The target here is a DNA-binding helix-turn-helix protein from the bacterium Anaerofustis stercorihominis; the sequence may cover just one of its domains. The binder is a minibinder of 63 residues, mostly two helices joined by a loop. Everything below, structures and outcomes alike, is computed; nothing has been measured in a laboratory.

Target sequence: MDINLKNIGNRLKEIRKRERYTQENVAEFADISTSHYSHIENGTTKPSLNTLIRIVNVLNVSMDEVLDIELNKKSLYITLEEIDKIFRNCNMKQRNLLINNMIYLQNNKFPECIIEEIQNSRKPKWHNR

Starting binder: SMEEVMMKFFKIMLKIMIFIEGAVEGANNGKEAYSKEEVKEFVDEVIEELNEAFKEYEEEEAQ

A model of the two together, with the target as the first chain:
Amino acid sequence: MDINLKNIGNRLKEIRKRERYTQENVAEFADISTSHYSHIENGTTKPSLNTLIRIVNVLNVSMDEVLDIELNKKSLYITLEEIDKIFRNCNMKQRNLLINNMIYLQNNKFPECIIEEIQNSRKPKWHNR
Amino acid sequence: SMEEVMMKFFKIMLKIMIFIEGAVEGANNGKEAYSKEEVKEFVDEVIEELNEAFKEYEEEEAQ
């Protein structure tokens, strides 16, 4: 999964301007060159984790505010592409059987105790990643 | 019985829908619901379960 350096840089720029810092201010307090900070802000250089931590500390923000929510949308598309493989593994008879089952689910009074059991058994162990 | 086989299909399809809901909820809340490895593992498990259910379906259909 690739990090979008442009979005990170834009977020840093927005936060820096909100706090009324110059690029020179942030670079000085983060102990990096102004040129290096400028390249990070423009999305042309990937910051190391240590460099990014120093910058977010200077700006007094969380890493989550800087890291882009776009990674979560990309993750969703990857998930849907993988799920599509389930259906591509099926021949036409099998797909029709699954489609009929799905129509049944949409229209149906299938035992709600079964639906609740499956829903309740699902734990969000990965919910907070 | 055919009834048991159709229940298996229902449970498998519901698992897929709940998994998708988790991924959508993560995207809407700025969180990654599943790693790439977790997604692949889920897909492989579902494919295996579906293949077993299809085999059982054909056995019941033949009776």

In the starting model, both binder helices lie against a largely hydrophobic face of the target. On helix 1, M7 and F10 meet the target's F110, F9 sits on L97 and L98, and F19 and I20 reach I83. On helix 2, V43, V46 and I47 gather around the target's I86, while F54 lies among C90, Q94, L97 and L98. Polar contacts sit at the edges: the binder's E61 forms a salt bridge with K93, and Y34, in the loop, hydrogen-bonds to R122.

### Trial 1: F10R, F19H, E32I, I47Q

Three of these changes replace hydrophobic residues: F10 rests on the target's L105 and F110, F19 on I83, and I47 on I86. The fourth, E32, is a loop residue with only light contact to N72, S75 and R129.

The combination is predicted to bind more tightly than the start, so all four changes are carried forward. R10 keeps L105 and F110, adds Y104, and hydrogen-bonds to N101. I32 now packs against L71, S75 and H127, Q47 hydrogen-bonds to N89, and H19 makes only glancing contacts. Arginine may suit position 10 because its long chain can lie along hydrophobic residues while its charged end meets a polar one, though the set doesn't show which change matters most.

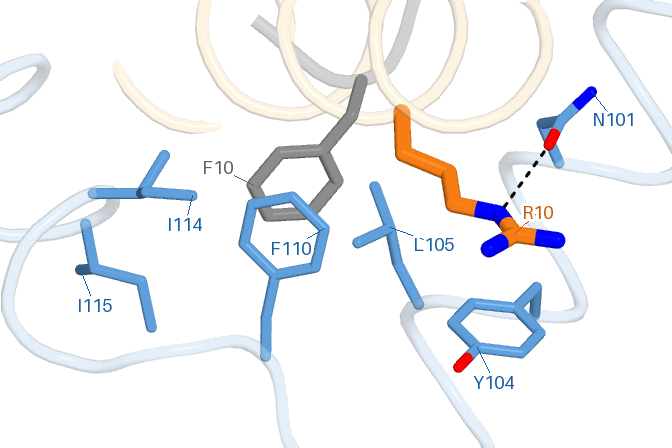
F10R beside the target's N101, Y104, L105 and F110, with the old side chain in gray, the new one in orange and the target in blue. In every panel, a dashed line is a polar contact in that particular model; the discussion ignores those that don't recur across predictions.

### Trial 2: F9L, K11E

Both changes are on helix 1. F9 packs against the target's L97, L98 and N101, and K11 lies along F110 and I114.

The predicted effect is close to neutral, and the best design so far stays as it was. L9 reaches the same three residues, but more lightly. E11 still packs on F110 and I114, despite its reversed charge. Leucine is smaller than phenylalanine but still hydrophobic, which may be why so little changes.

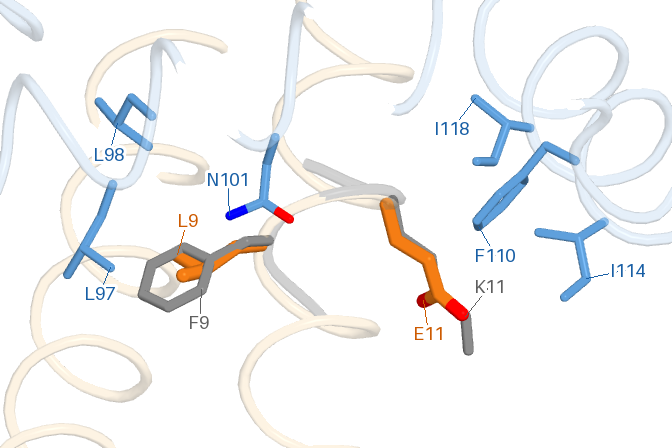
F9L and K11E near the target's L97, L98, N101, F110 and I114.

### Trial 3: I18F, Y34F

I18, on helix 1, packs against the target's I118 and Q119. Y34, in the loop, sits on P124, and its side chain hydrogen-bonds to the backbone of R122.

This pair ranks higher than the best design so far, and both changes are kept. F18 covers more of the target, touching I115, I118, Q119 and R122. F34 gives up the hydrogen bond but packs on both K123 and P124. The larger side chain at position 18 is a plausible source of the gain, though the two changes were not separated.

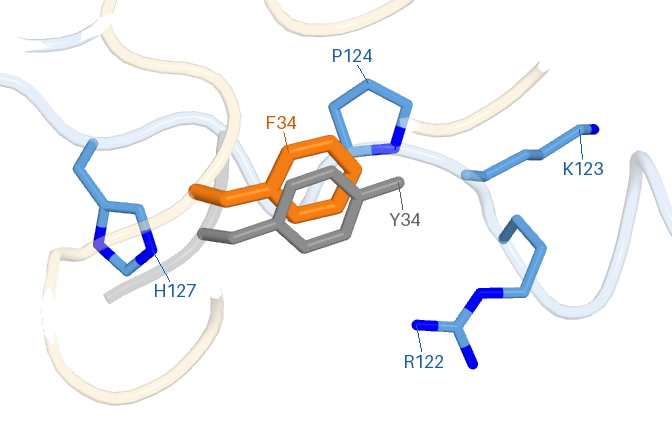
Y34F beside the target's R122, K123 and P124.

### Trial 4: F18W, E38D, E45F, Y57T

F18 has the four contacts just described. On helix 2, E38 hydrogen-bonds to the target's H127, E45 lightly touches R122, and Y57 packs on K93 and L97.

The variant is predicted to bind far more weakly, and it is set aside. The whole binder shifts in the model. W18 is left with a light touch on Q119, D38 trades its hydrogen bond for packing on W126, F45 finds no lasting partner, and T57 keeps only L97. Tryptophan may be too bulky for the space that phenylalanine fills at position 18, but any of the four could have moved the binder.

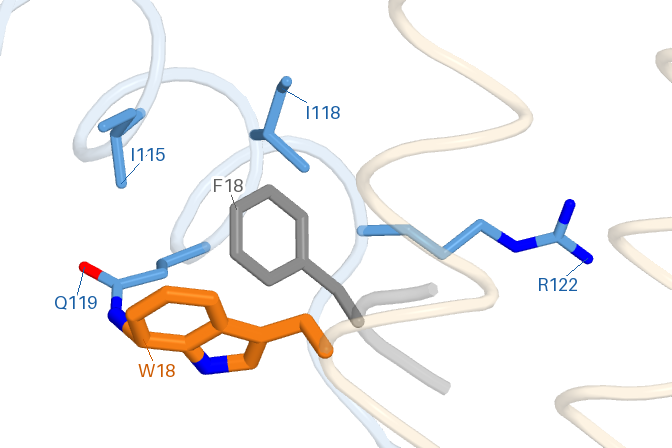
F18W near the target's I115, I118, Q119 and R122.

### Trial 5: A23V, V24A, G30S, L50M

On helix 1, A23 packs on the target's T79 and V24 brushes L76. G30, in the loop, lies close to D68 and N72, and L50, on helix 2, packs on L98.

This set ranks lower, so the best design so far is unchanged. Several local contacts actually grow: V23 adds L76, S30 hydrogen-bonds to N72, and M50 adds I86. A24, however, loses its contact, and so do unchanged neighbors: M13 with F87, A27 with L76 and V39 with T79. Those losses may outweigh the gains, but the contacts alone don't settle it.

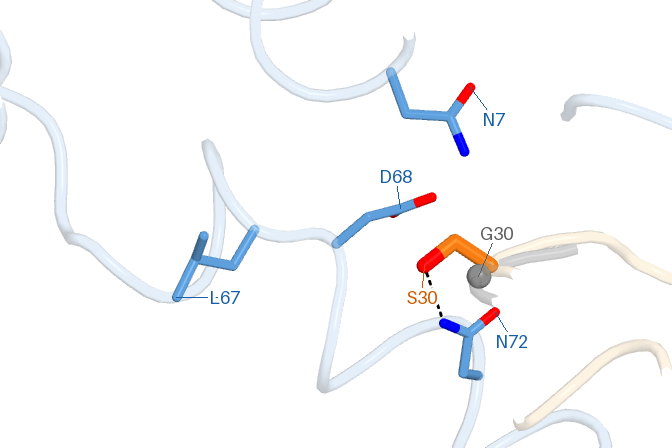
G30S beside the target's D68 and N72.

### Trial 6: K11D, A33E, K40Q, E58R

K11 packs on the target's I114 and I118. A33, in the loop, sits on P124 and W126 and shares a backbone hydrogen bond with K125. On helix 2, K40 packs on E82 and E58 forms a salt bridge with K93.

The predicted effect is strongly negative, and nothing is carried forward. The model finds no dependable placement for this variant, so there are no new contacts to interpret. One likely contributor is E58R, which swaps an attraction to K93 for a repulsion between like charges.

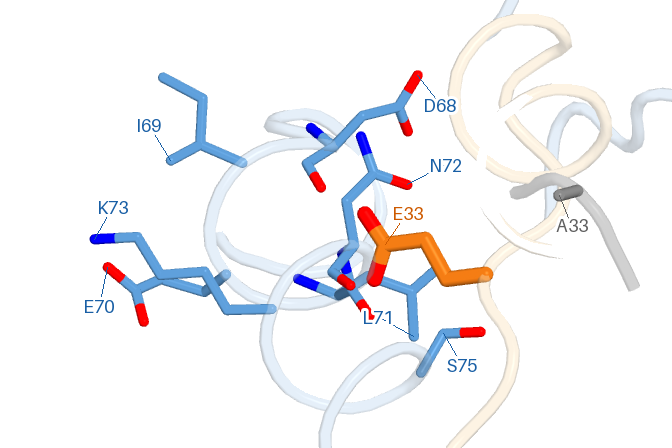
A33E laid onto the earlier design's pose, near the target's L71, N72, K73 and S75.

### Trial 7: M7F, V39T, F42L, E58Y

M7, near the start of helix 1, packs on the target's F110. On helix 2, V39 touches T79 and E82, F42 lies on R122, and E58 pairs with K93.

The variant is predicted to bind more tightly, and its four changes join the best design so far. F7 touches P111 as well as F110, T39 keeps both of its partners, and L42 adds I83 while holding R122. Y58 loses the salt bridge but packs on K93 and hydrogen-bonds to Q94. Tyrosine may suit this spot because it offers both an aromatic ring and a polar group, though the credit belongs to the set.

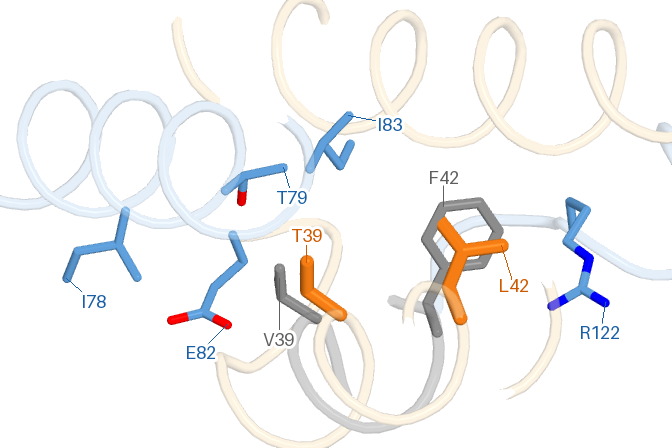
V39T and F42L near the target's T79, E82, I83 and R122.

### Trial 8: F7W, I16V, V24Y, Q47E

F7 packs on the target's F110 and P111, and I16 on I86. V24 brushes L76, and Q47 has only light contacts with K85, I86 and N89.

This variant ranks far lower and is dropped. W7 packs on Y104 instead of its former partners, and V16 only grazes I83 and I86. Y24 does gain packing on L76, and E47 a hydrogen bond to N89. Meanwhile R10 and K11 both lose F110. Tryptophan's extra bulk may disturb the packing around F110, though the other changes could also contribute.

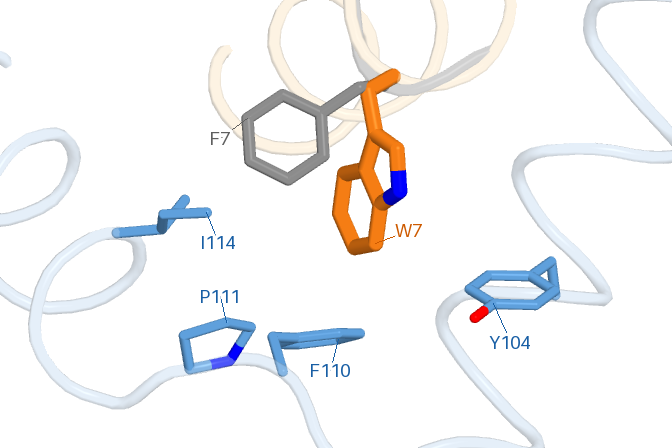
F7W near the target's Y104, F110 and P111.

### Trial 9: F18L, K31Q, L42F, Y58D

F18 packs on the target's I115, I118, Q119 and R122, and K31, in the loop, on W126. L42 touches I83 and R122, while Y58 packs on K93 and hydrogen-bonds to Q94.

The set is predicted to bind more weakly, and the best design so far stands. L18 keeps I118 and Q119 but loses I115 and R122. Q31 still packs on W126, F42 keeps R122 alone, and D58 restores a salt bridge with K93 at the cost of Q94. Leucine's smaller size could explain the lost coverage at position 18.

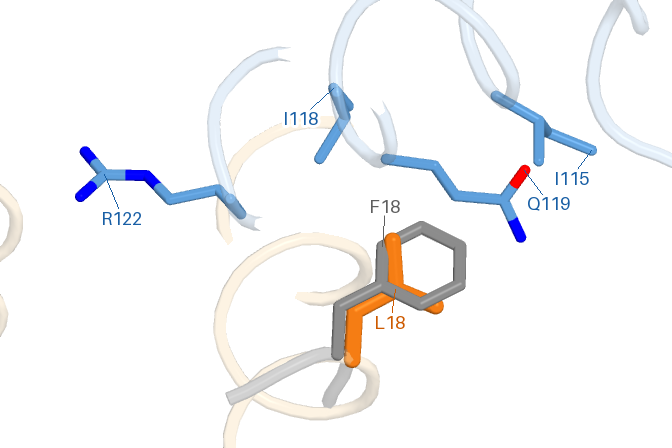
F18L beside the target's I115, I118, Q119 and R122.

### Trial 10: L14R, A33G, E38Q, L50M

L14 sits among the target's L105, F110 and I118. A33 has its contacts with P124, W126 and K125, E38 packs on K125 and hydrogen-bonds to H127, and L50 packs on L98.

The prediction is much weaker binding, so these changes are not kept. R14 holds F110 and I118 but loses L105. G33 only skims P124 and K125, without the backbone hydrogen bond. Q38 hydrogen-bonds to the backbone of K123, and M50 adds I86. A likely problem is the charge that L14R brings into a hydrophobic area.

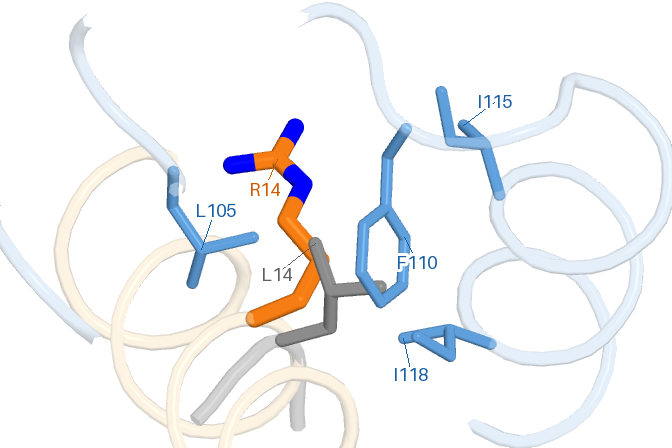
L14R near the target's L105, F110 and I118.

### Trial 11: F9K, L14N, A33G, Y58L

F9 packs on the target's L97, L98 and N101, and L14 on L105, F110 and I118. A33 and Y58 have the contacts already described, at P124 to W126 and at K93 and Q94.

This one falls far below the best design so far, which remains in place. The model can't place the variant reliably, leaving no new interface to read. F9K and L14N both put polar groups where the target is mostly hydrophobic, which may be part of the reason.

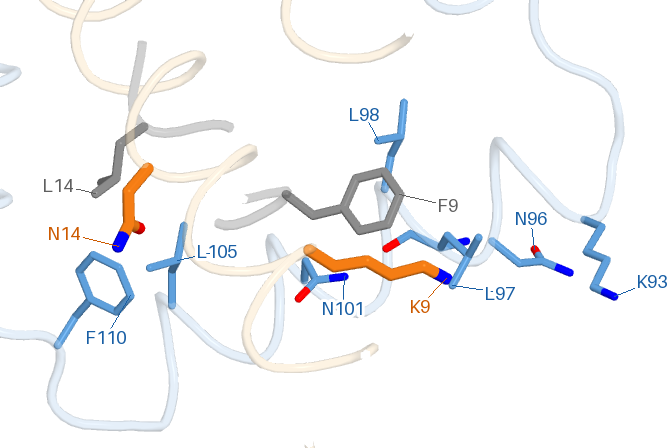
F9K and L14N laid onto the earlier design's pose, near the target's L97, L98, N101, L105 and F110.

### Trial 12: K15Y, A33Y, F54N, Y58H

K15 packs on the target's I118, and A33 on P124 and W126. On helix 2, F54 lies among C90, Q94, L97 and L98, next to Y58 with its K93 and Q94 contacts.

Predicted binding drops sharply, and the changes are discarded. Again no trustworthy pose emerges. F54N may matter here, since a small polar side chain can't replace the hydrophobic contact of a phenylalanine ring.

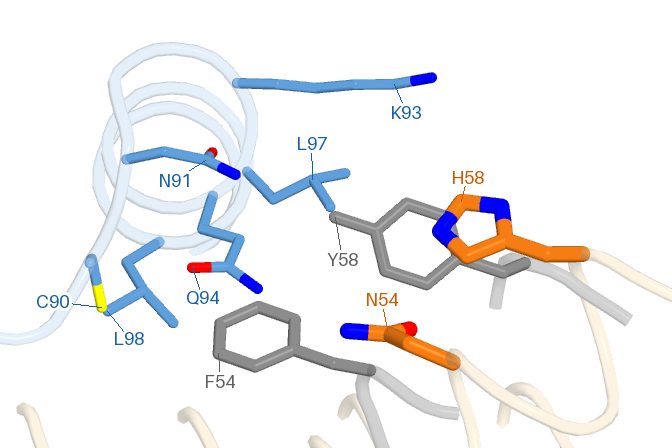
F54N and Y58H laid onto the earlier design's pose, near the target's C90, K93, Q94, L97 and L98.

### Trial 13: K11W, M13W, L14F, A33D

On helix 1, K11 packs on the target's F110, I114 and I118, M13 on L98 and M102, and L14 on L105, F110 and I118. A33 is the loop residue by P124 and W126.

The predicted effect is severely negative; the best design so far does not change. The binder has no well-defined position in the model. Three larger aromatic residues close together on helix 1 may simply be too much bulk, but A33D can't be ruled out.

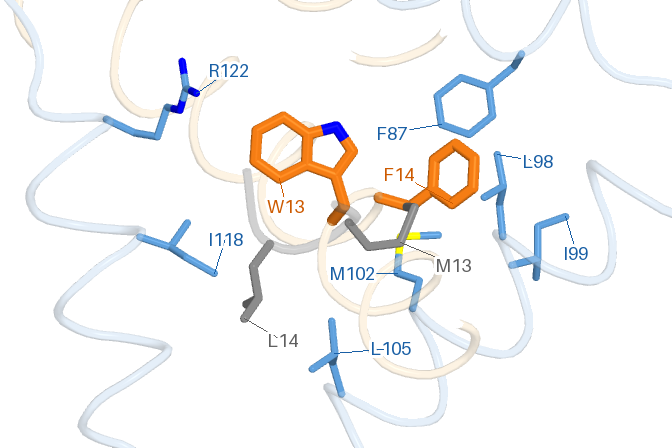
M13W and L14F laid onto the earlier design's pose, near the target's L98, M102, L105 and I118.

### Trial 14: L14F, V24M, G26S, Y58H

L14 has the same three hydrophobic partners. V24 brushes the target's L76, G26 comes near N72 and W126, and Y58 packs on K93 and hydrogen-bonds to Q94.

The variant ranks lower and is not adopted. F14 gains I115 but loses L105, M24 packs on L76, S26 makes only light contacts, and H58 barely reaches Q94. The unchanged F18 loses both I115 and I118, the residues F14 now occupies. The larger ring at position 14 may therefore be displacing F18.

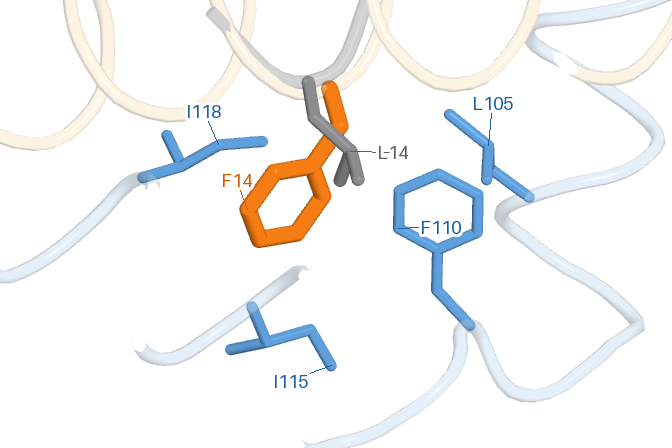
L14F near the target's L105, F110, I115 and I118.

### Trial 15: A27I, F34M, F54E, Y57M

A27 packs on the target's L76, and F34 on K123 and P124. F54 lies among C90, Q94, L97 and L98, and Y57 on K93 and L97.

Much weaker binding is predicted, and nothing is carried forward. The variant has no dependable modelled pose. F54E would set a negative charge against largely hydrophobic residues, a reasonable suspect among the four.

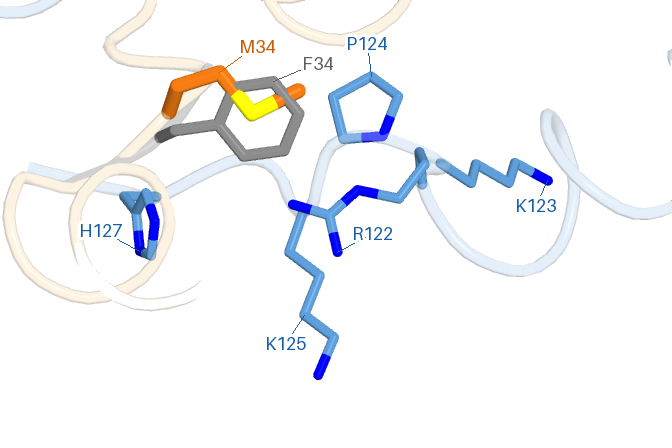
F34M near the target's K123 and P124.

### Trial 16: F7L, R10L, G30Y, F34Y

F7 packs on the target's F110 and P111. R10 hydrogen-bonds to N101 and lies along Y104, L105 and F110. G30 makes a backbone hydrogen bond to N72, and F34 packs on K123 and P124.

The variant ranks far lower, leaving the best design so far untouched. L7 has only a faint contact with I114, and L10 keeps L105 and F110 but loses N101 and Y104. Y30 adds N7 and I69, and Y34 regains a hydrogen bond to the backbone of R122. Those gains evidently don't compensate. Losing arginine's polar contact at position 10 may be one cause.

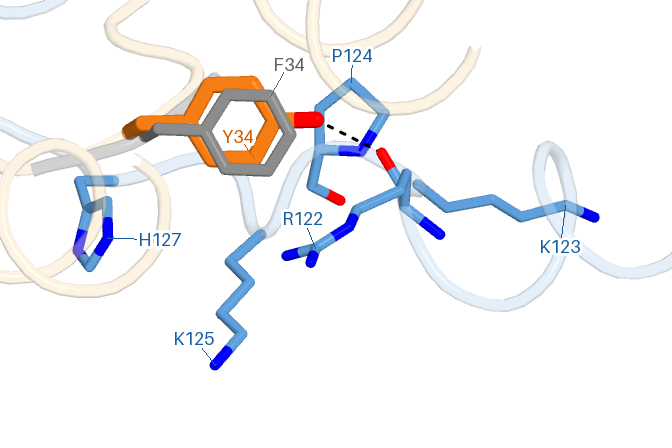
F34Y beside the target's R122, K123 and P124.

### Trial 17: K15M, I16M, A27N, E61W

K15 packs on the target's I118, I16 on I86 and A27 on L76. E61, near the end of helix 2, forms a salt bridge with K93.

The predicted effect is strongly negative, and the changes are rejected. No reliable pose is found. E61W removes a charge that pairs with K93, which may contribute, but the four changes can't be told apart.

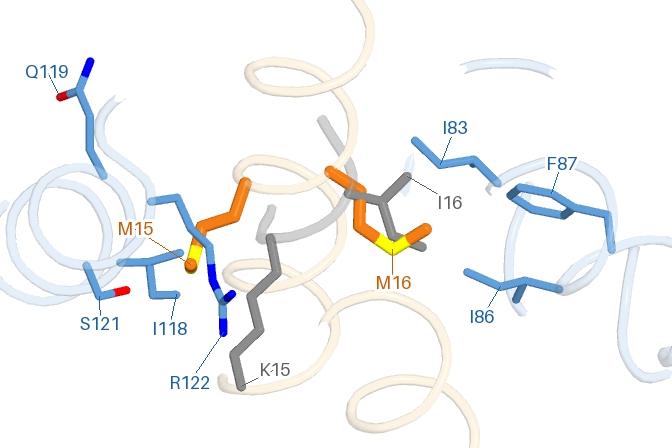
K15M and I16M laid onto the earlier design's pose, near the target's I83, I86, I118 and R122.

### The best design

The best design overall is the one reached in trial 7, carrying the changes from trials 1, 3 and 7. It is predicted to bind far more tightly than the start.

Final binder: SMEEVMFKFRKIMLKIMFHIEGAVEGANNGKIAFSKEETKELVDEVQEELNEAFKEYYEEEAQ

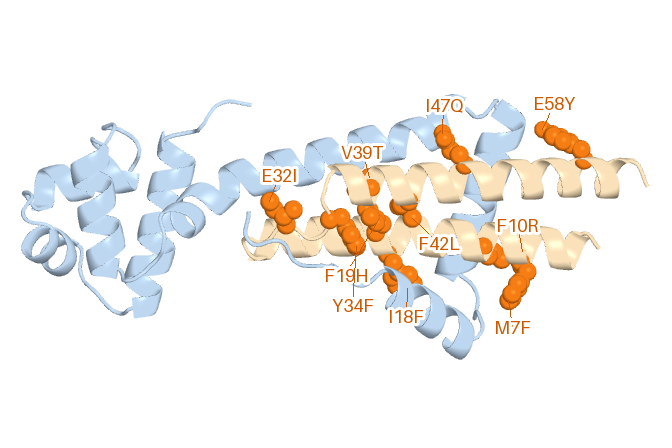
The whole final complex, with the target in pale blue, the binder in pale orange and the side chains that differ from the start as orange spheres.

### What this target wants from a binder

The predictions favor a hydrophobic core with polar contacts at chosen points. On helix 1, phenylalanine at 7 and 18 does best: leucine and tryptophan at either position appear only in sets that rank lower. Position 14 favors leucine, since arginine, asparagine and phenylalanine all come with losses. Position 9 wants a hydrophobic side chain, and leucine there seems nearly as good as phenylalanine. Position 10 favors arginine, which combines packing with a hydrogen bond to the target's N101.

On helix 2, F54 is worth keeping against the target's C90, Q94, L97 and L98. Tyrosine at 58 serves K93 and Q94 better than anything tried after it, and E61 offers K93 an opposite charge. In the loop, A33 is best left alone, as all four replacements sit in losing sets. Position 34 accepts an aromatic residue, with the choice between phenylalanine and tyrosine unresolved.

What to avoid is charge or small polar groups facing the target's hydrophobic residues, unless, like R10, the side chain also finds a polar partner. Extra bulk is risky too, even when it is hydrophobic. Because most changes were tried in groups, these are leanings rather than proofs.